Scientist: What is the target, and where does the binder sit?

Colleague: It is a fimbrial subunit from Tatumella. The site consists mostly of strands and their adjoining loops, and the binder is a 66-residue minibinder. Every structure here, like every gain, loss or tie, is a computed estimate rather than a measurement.

Scientist: The target sequence is: MQVITLNVAKKRNRAMTLLMLLLSATASAGDYPITVNFSGEYVTETCEIKINGSGSNEAVTLPRLTTAALSNSGGEGGKTGFTVTLAECPGFTSVNLLFSSAYSPADSATGNLLNQTGNEYSRNVQLRIRKEDNSQIVIDDRNTAQQYRIWFANTPVTHQFYVSYFSDNSGPVTAGKVHAIAGITVDYH

The starting design is: SFEEQLERALEAAHEANRASGPGVRDYFLVLTERLPPNDKDSPEFVKEDEAQARRIRAIFRASRAQ

Here is the predicted structure of the unmutated complex.
Amino acid sequence: MQVITLNVAKKRNRAMTLLMLLLSATASAGDYPITVNFSGEYVTETCEIKINGSGSNEAVTLPRLTTAALSNSGGEGGKTGFTVTLAECPGFTSVNLLFSSAYSPADSATGNLLNQTGNEYSRNVQLRIRKEDNSQIVIDDRNTAQQYRIWFANTPVTHQFYVSYFSDNSGPVTAGKVHAIAGITVDYH
Amino acid sequence: SFEEQLERALEAAHEANRASGPGVRDYFLVLTERLPPNDKDSPEFVKEDEAQARRIRAIFRASRAQ
Repeated sequence: MQVITLNVAKKRNRAMTLLMLLLSATASAGDYPITVNFSGEYVTETCEIKINGSGSNEAVTLPRLTTAALSNSGGEGGKTGFTVTLAECPGFTSVNLLFSSAYSPADSATGNLLNQTGNEYSRNVQLRIRKEDNSQIVIDDRNTAQQYRIWFANTPVTHQFYVSYFSDNSGPVTAGKVHAIAGITVDYH
Repeated sequence: SFEEQLERALEAAHEANRASGPGVRDYFLVLTERLPPNDKDSPEFVKEDEAQARRIRAIFRASRAQ
């Protein structure tokens, strides 16, 4: 009776040891012998961008405005709406739309784009960009970037913006051309 | 000139976008117009302004065809 009990106890202890070894080997090995490699390929695509429902690079034309009218409106005038649509985006994500000084310089004190320079160009005027809620987009400032929330893949999302002439108060605004290039960066993370 | 700056900027963005990995692309918003004096625009100014607007549109059209 004592010999039979010892044999049973040894069998149980060896079985528990083998079970522990099997569990350890399974956990340590992490074997997936029939697993196919799904993670070897993924597509990295950017959204399609449409400005005013059109192409990805567009001209936005502000109205003609006299220097007196700009002064009488408190130094910001000619407010002109434009839209930016992100289409064909990956679903269930959030991206940020940043306006940048990559192609026209910005004034870090005002957060605006600077005008083209030259004899035919207006002096002491800048271009200010605003969101739909009229809050300023500061050029090159990620903290003021417009968020686009994409719930379903390929569902277009549109946000409204405004651009205005802005007097920088560095001197009298002069008559002349106003041209600038706003860089637009879509940050996908 | 502004047109030359715009053409270089568009070409640089196309090159960057072709060479880019995931995450960042450059796009352009060209902001154009004029602050005229309180006086009326001359016919010569209007003609030149319209000609420049046509050149800018042609630059964008050529860029999209790439």

Each round mutates the binder and is compared with the working design, the best so far. Claim: the F2M variant is a better binder than the start. Agree or disagree?

Colleague: Disagree; it is predicted to bind worse. F2, in the binder's first helix, rests against target Q116, H179, A180 and I181. With methionine, no reliable bound arrangement emerges, so perhaps a flexible chain cannot replace the flat ring.

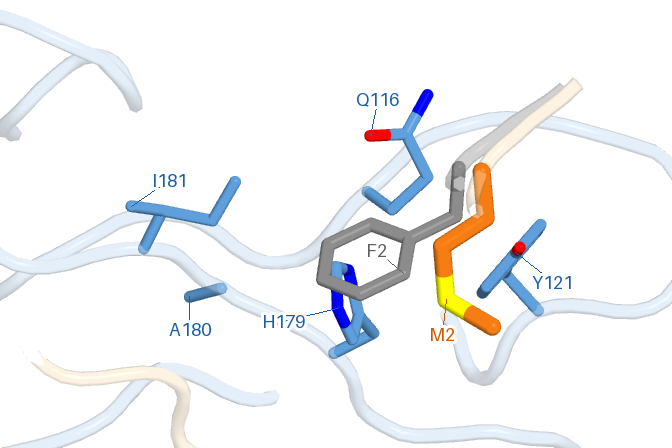
F2M near target Q116, H179 and I181, with the old side chain gray, the new one orange and target residues blue. These views use one predicted model apiece and draw its polar contacts as dashes; the text goes by what most predictions agree on, which may be fewer bonds.

Scientist: Does Q52N make it a weaker binder?

Colleague: No, predicted binding is essentially unchanged. This second-helix residue moves its hydrogen bond from target K177 to H179, apparently an even trade. The working design keeps glutamine.

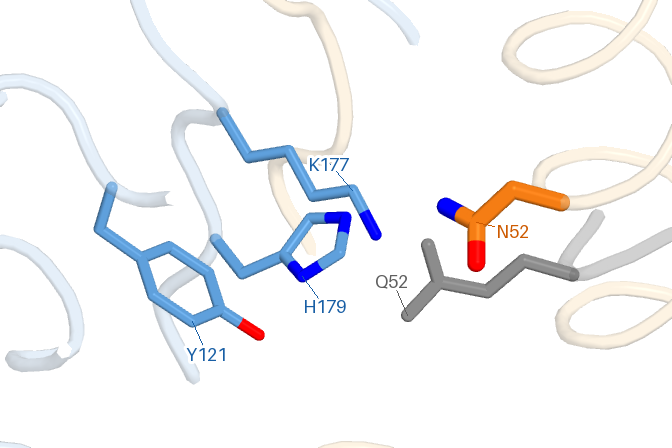
Q52N with target Y121, K177 and H179.

Scientist: So if I introduce Q5N, A9I and F45Q, does binding go down?

Colleague: No, it holds steady in the prediction. In the first helix, N5 gives up glutamine's hydrogen bonds to target Q116 and the Y103 backbone, while I9 touches Y103 as alanine does. Position 45, in the second helix, has no lasting contact either way. A new salt bridge from binder R25 to target E48 may offset the losses. None is kept.

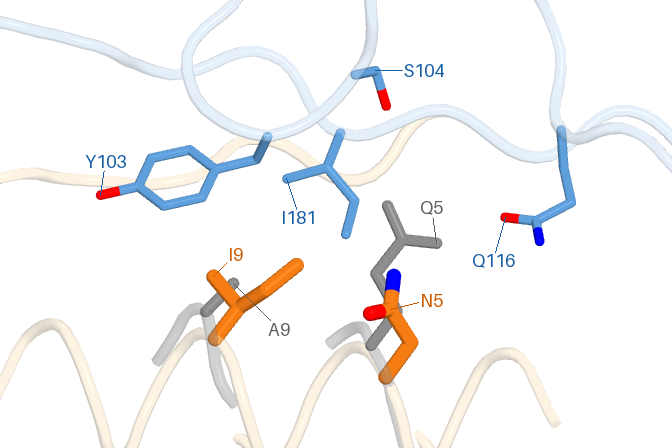
Q5N and A9I with target Y103, S104, Q116 and I181.

Scientist: Will V30L, R34Q and D41Q let the binder engage more strongly?

Colleague: No, about as strongly, as modelled. On the binder's strand, L30 reaches target V163 and A182, whereas valine only grazes the site. In the following loop, Q34 leans on target V178, and Q41 loses a faint contact with target R64. The extra packing brings no clear benefit, so the start stays.

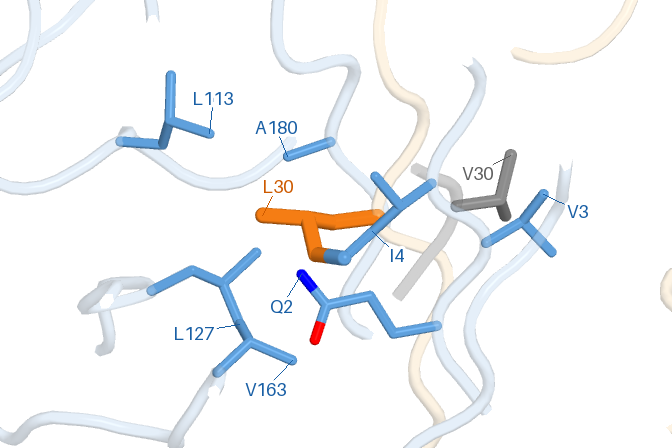
V30L with target L113, L127, V163 and A180.

Scientist: Claim: the variant with P22L, T32S and Q52L beats the working design. Agree or disagree?

Colleague: Disagree; it is expected to bind worse, and its placement is uncertain. Beforehand, loop residue P22 brushes target T44, strand residue T32 pairs backbones with target V60, and Q52 hydrogen-bonds to target K177. Leucine cannot make that last bond, but the mutations' effects cannot be separated.

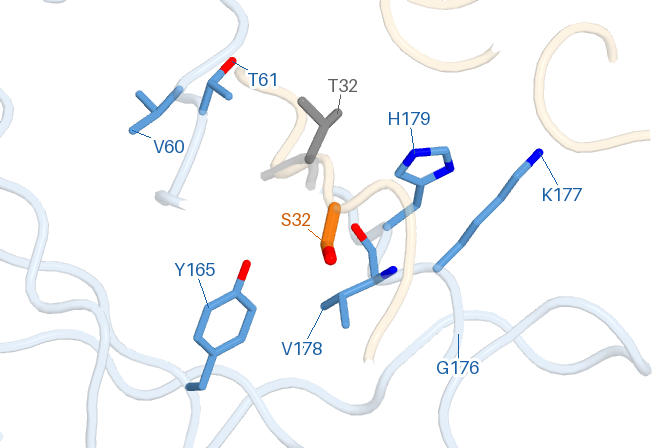
T32S, laid onto the earlier design's pose, with target V60, T61 and H179.

Scientist: Does F28P weaken the binder?

Colleague: No, it is predicted to strengthen it, and P28 enters the working design. This strand position swaps a backbone hydrogen bond to target N57 for packing against target Y103. Binder R25, T32 and R34 also gain contacts with target Y188, H179 and R64, respectively. Proline often disrupts strands, but here its rigidity may hold a shape that suits the site.

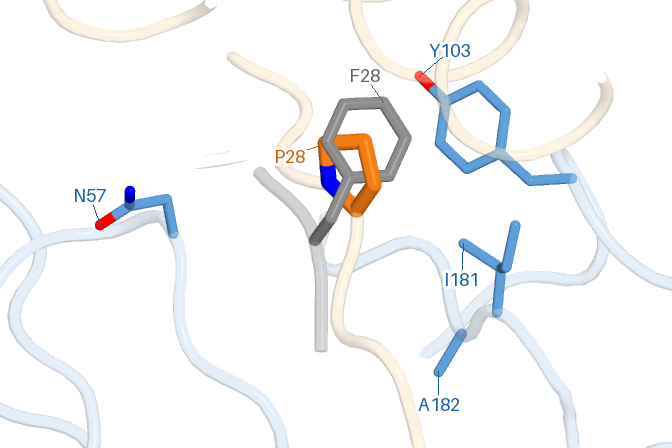
F28P with target N57, Y103, I181 and A182.

Scientist: If I now introduce L6H, D26A and E33D, does binding go down?

Colleague: Yes, predicted binding drops sharply, with no dependable pose. In the working design, helix residue L6 touches target I181, strand residue D26 hydrogen-bonds to target T185, and loop residue E33 forms a salt bridge with target R64. Making the leucine polar or shortening the glutamate could hurt, though no cause is isolated.

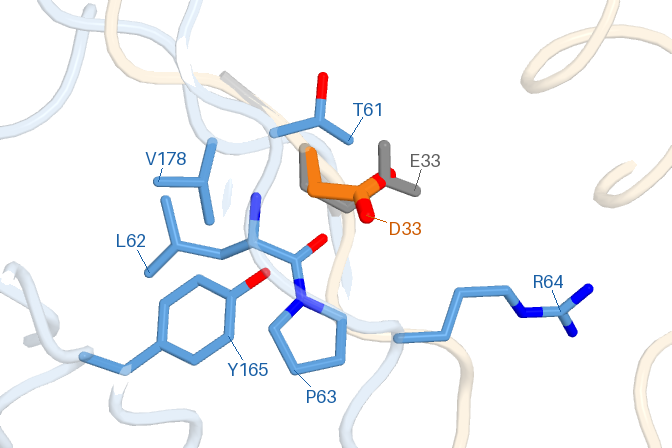
E33D with target T61, L62, R64 and V178.

Scientist: Will L31A let the binder grip more strongly?

Colleague: No, less strongly, by the prediction. From the strand, L31 nestles against target V60, L127 and V163. Alanine loses that packing, and its backbone bond shifts from target A180 to V60. A methyl group is probably too small for this hydrophobic pocket.

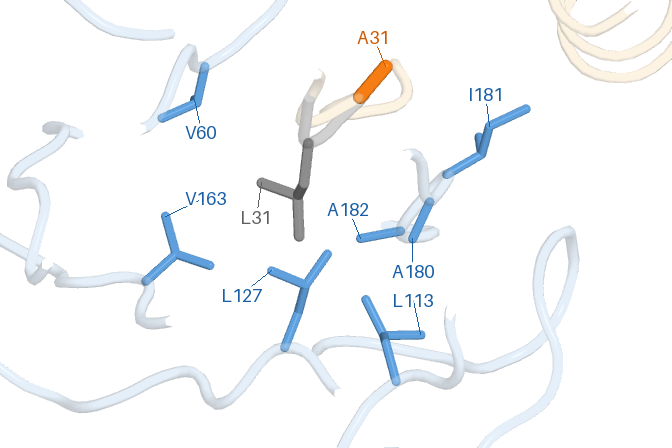
L31A with target V60, L127, V163 and A180.

Scientist: Claim: F60Q improves on the working design. Agree or disagree?

Colleague: Disagree; computed binding is about equal. In the second helix, F60 lies against target N57 and E58, and glutamine hydrogen-bonds to those same residues instead. This polar patch seems to accept either kind of contact. F60 stays.

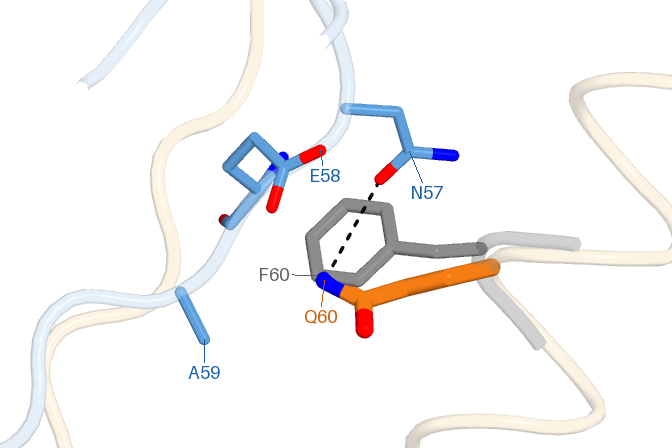
F60Q with target N57, E58 and A59.

Scientist: Do L29V, Q52V and F60Y together make a weaker binder?

Colleague: Yes, a weaker one is predicted. Strand residue L29 sits among target I51, V60, F82, A182 and I184, whereas valine hardly reaches the target. V52 loses hydrogen bonds to target Y121 and K177, and Y60 only skims target A59. Each position loses contact, so any could contribute.

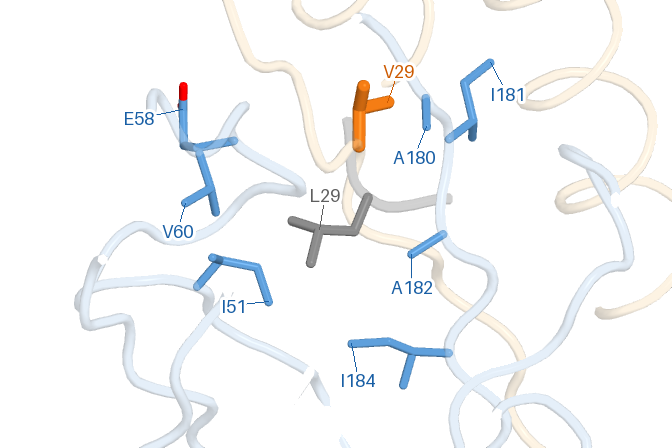
L29V with target I51, V60, A182 and I184.

Scientist: So with F2A, L29F and V30S, does binding go down?

Colleague: Yes, modelled binding falls steeply, and the binder finds no convincing placement. Alanine removes the ring at position 2, phenylalanine may crowd the pocket around position 29, and serine is less suited to a strand than V30, which pairs backbones with target V60. These remain possible explanations only.

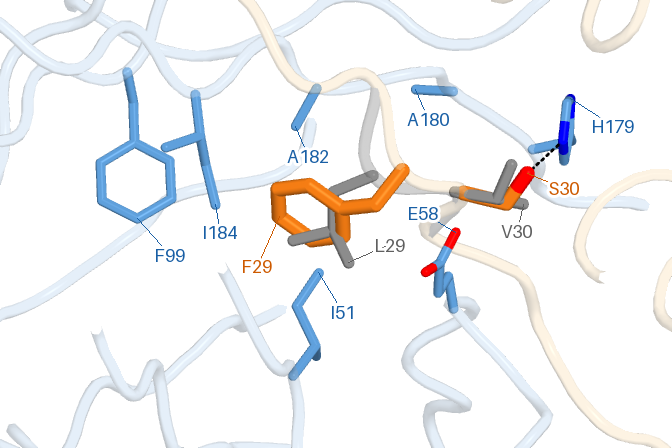
L29F and V30S with target I51, E58, F99, A182 and I184.

Scientist: Will F2I alone let it engage more strongly?

Colleague: No, it is expected to engage less strongly. Isoleucine retains contact with target H179 and I181 but loses Q116 and A180, and binder Q52 loses its bonds to target Y121 and K177. Since methionine also falls short, ring shape probably matters beyond hydrophobicity.

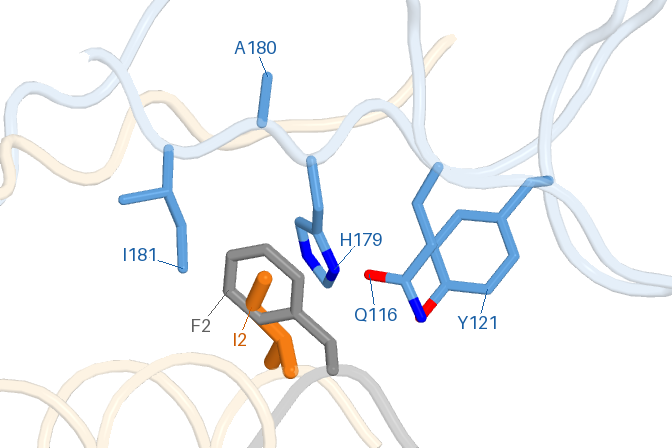
F2I with target Q116, H179, A180 and I181.

Scientist: Claim: the L31K variant is a better binder. Agree or disagree?

Colleague: Disagree; it is predicted to bind far worse. Lysine still touches target L127 and V163 and keeps the backbone bond to A180, but loses V60. Neighbouring binder T32 loses bonds to target L62 and H179. Burying a charge among hydrophobic groups likely costs more than the gap alanine leaves.

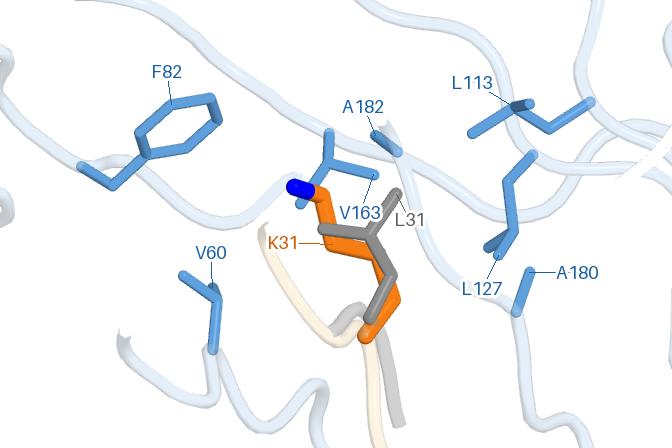
L31K with target V60, F82, L127 and V163.

Scientist: Do D26F, F45N and R64E make this a weaker binder?

Colleague: No, a far stronger one in the prediction, and all three join the working design. On the strand, F26 packs against target T185 in place of aspartate's hydrogen bond. In the second helix, position 45 shifts its glancing contact from target K177 to target R64, while binder E64 hydrogen-bonds to target N57, which arginine only brushes. Replacing a partly buried charge with a ring might help, but this round cannot apportion credit.

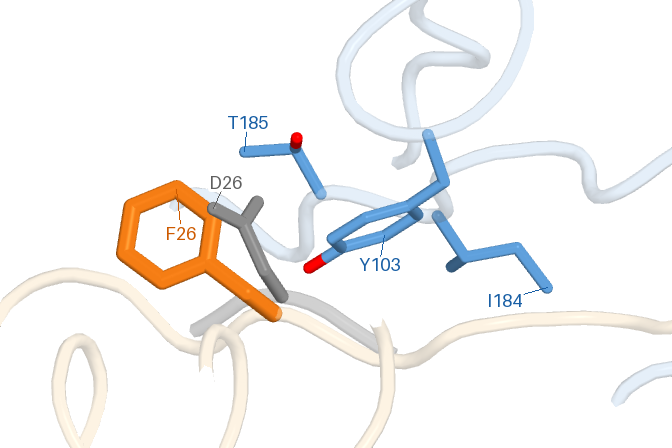
D26F with target Y103, I184 and T185.

Scientist: And if I introduce Y27Q, does binding go down?

Colleague: No, computed binding goes up, and Q27 is kept. This strand residue gives up packing against target I184 and V186, but retains I49, S56 and its backbone pairing with I184. It adds hydrogen bonds to target N57 and the S56 backbone, suggesting that an amide better suits this polar loop.

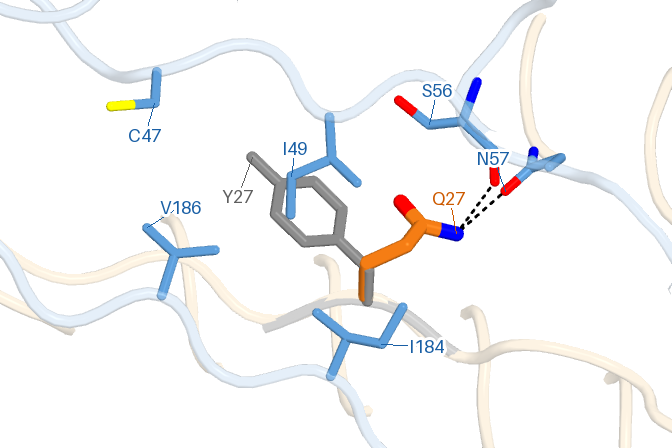
Y27Q with target I49, S56, N57 and I184.

Scientist: Which design is best overall?

Colleague: The one carrying D26F, Y27Q, F28P, F45N and R64E. It is predicted to bind far better than the start, with a confidently modelled interface.

Its sequence is: SFEEQLERALEAAHEANRASGPGVRFQPLVLTERLPPNDKDSPENVKEDEAQARRIRAIFRASEAQ

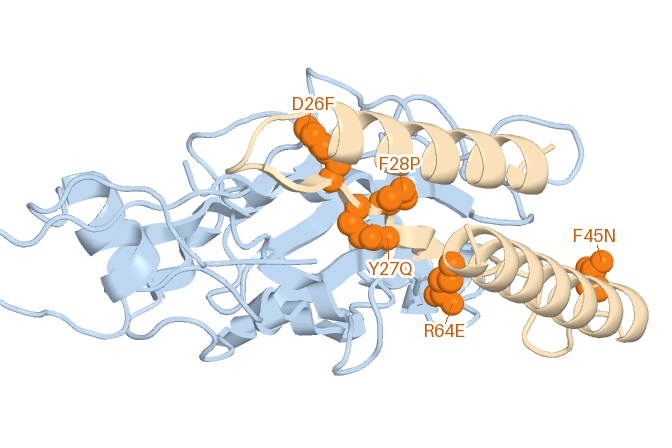
The final complex, with the target pale blue, the binder pale orange and side chains that differ from the start as orange spheres.

Scientist: What does this target want from a binder?

Colleague: The predictions favor a binder strand that pairs backbones with target A180, A182 and I184 on one side and E58, V60 and L62 on the other. Binder L29 and L31 fill the hydrophobic space between, with the clearest evidence for leucine at 31. The strand also does best with proline at 28, against target Y103, and glutamine at 27, beside the polar loop. Phenylalanine at 26 is supported only together with N45 and E64.

Beyond the strand, the predictions favor phenylalanine at binder position 2. Binder E33 pairs with target R64, and binder L35 covers target L65, V125, Y165 and V178, though neither is tested alone. The second helix is more forgiving, accepting asparagine at 52 or glutamine at 60. The changes to avoid are shrinking or charging L31, replacing F2 with a nonaromatic side chain and, less certainly, altering the size of L29.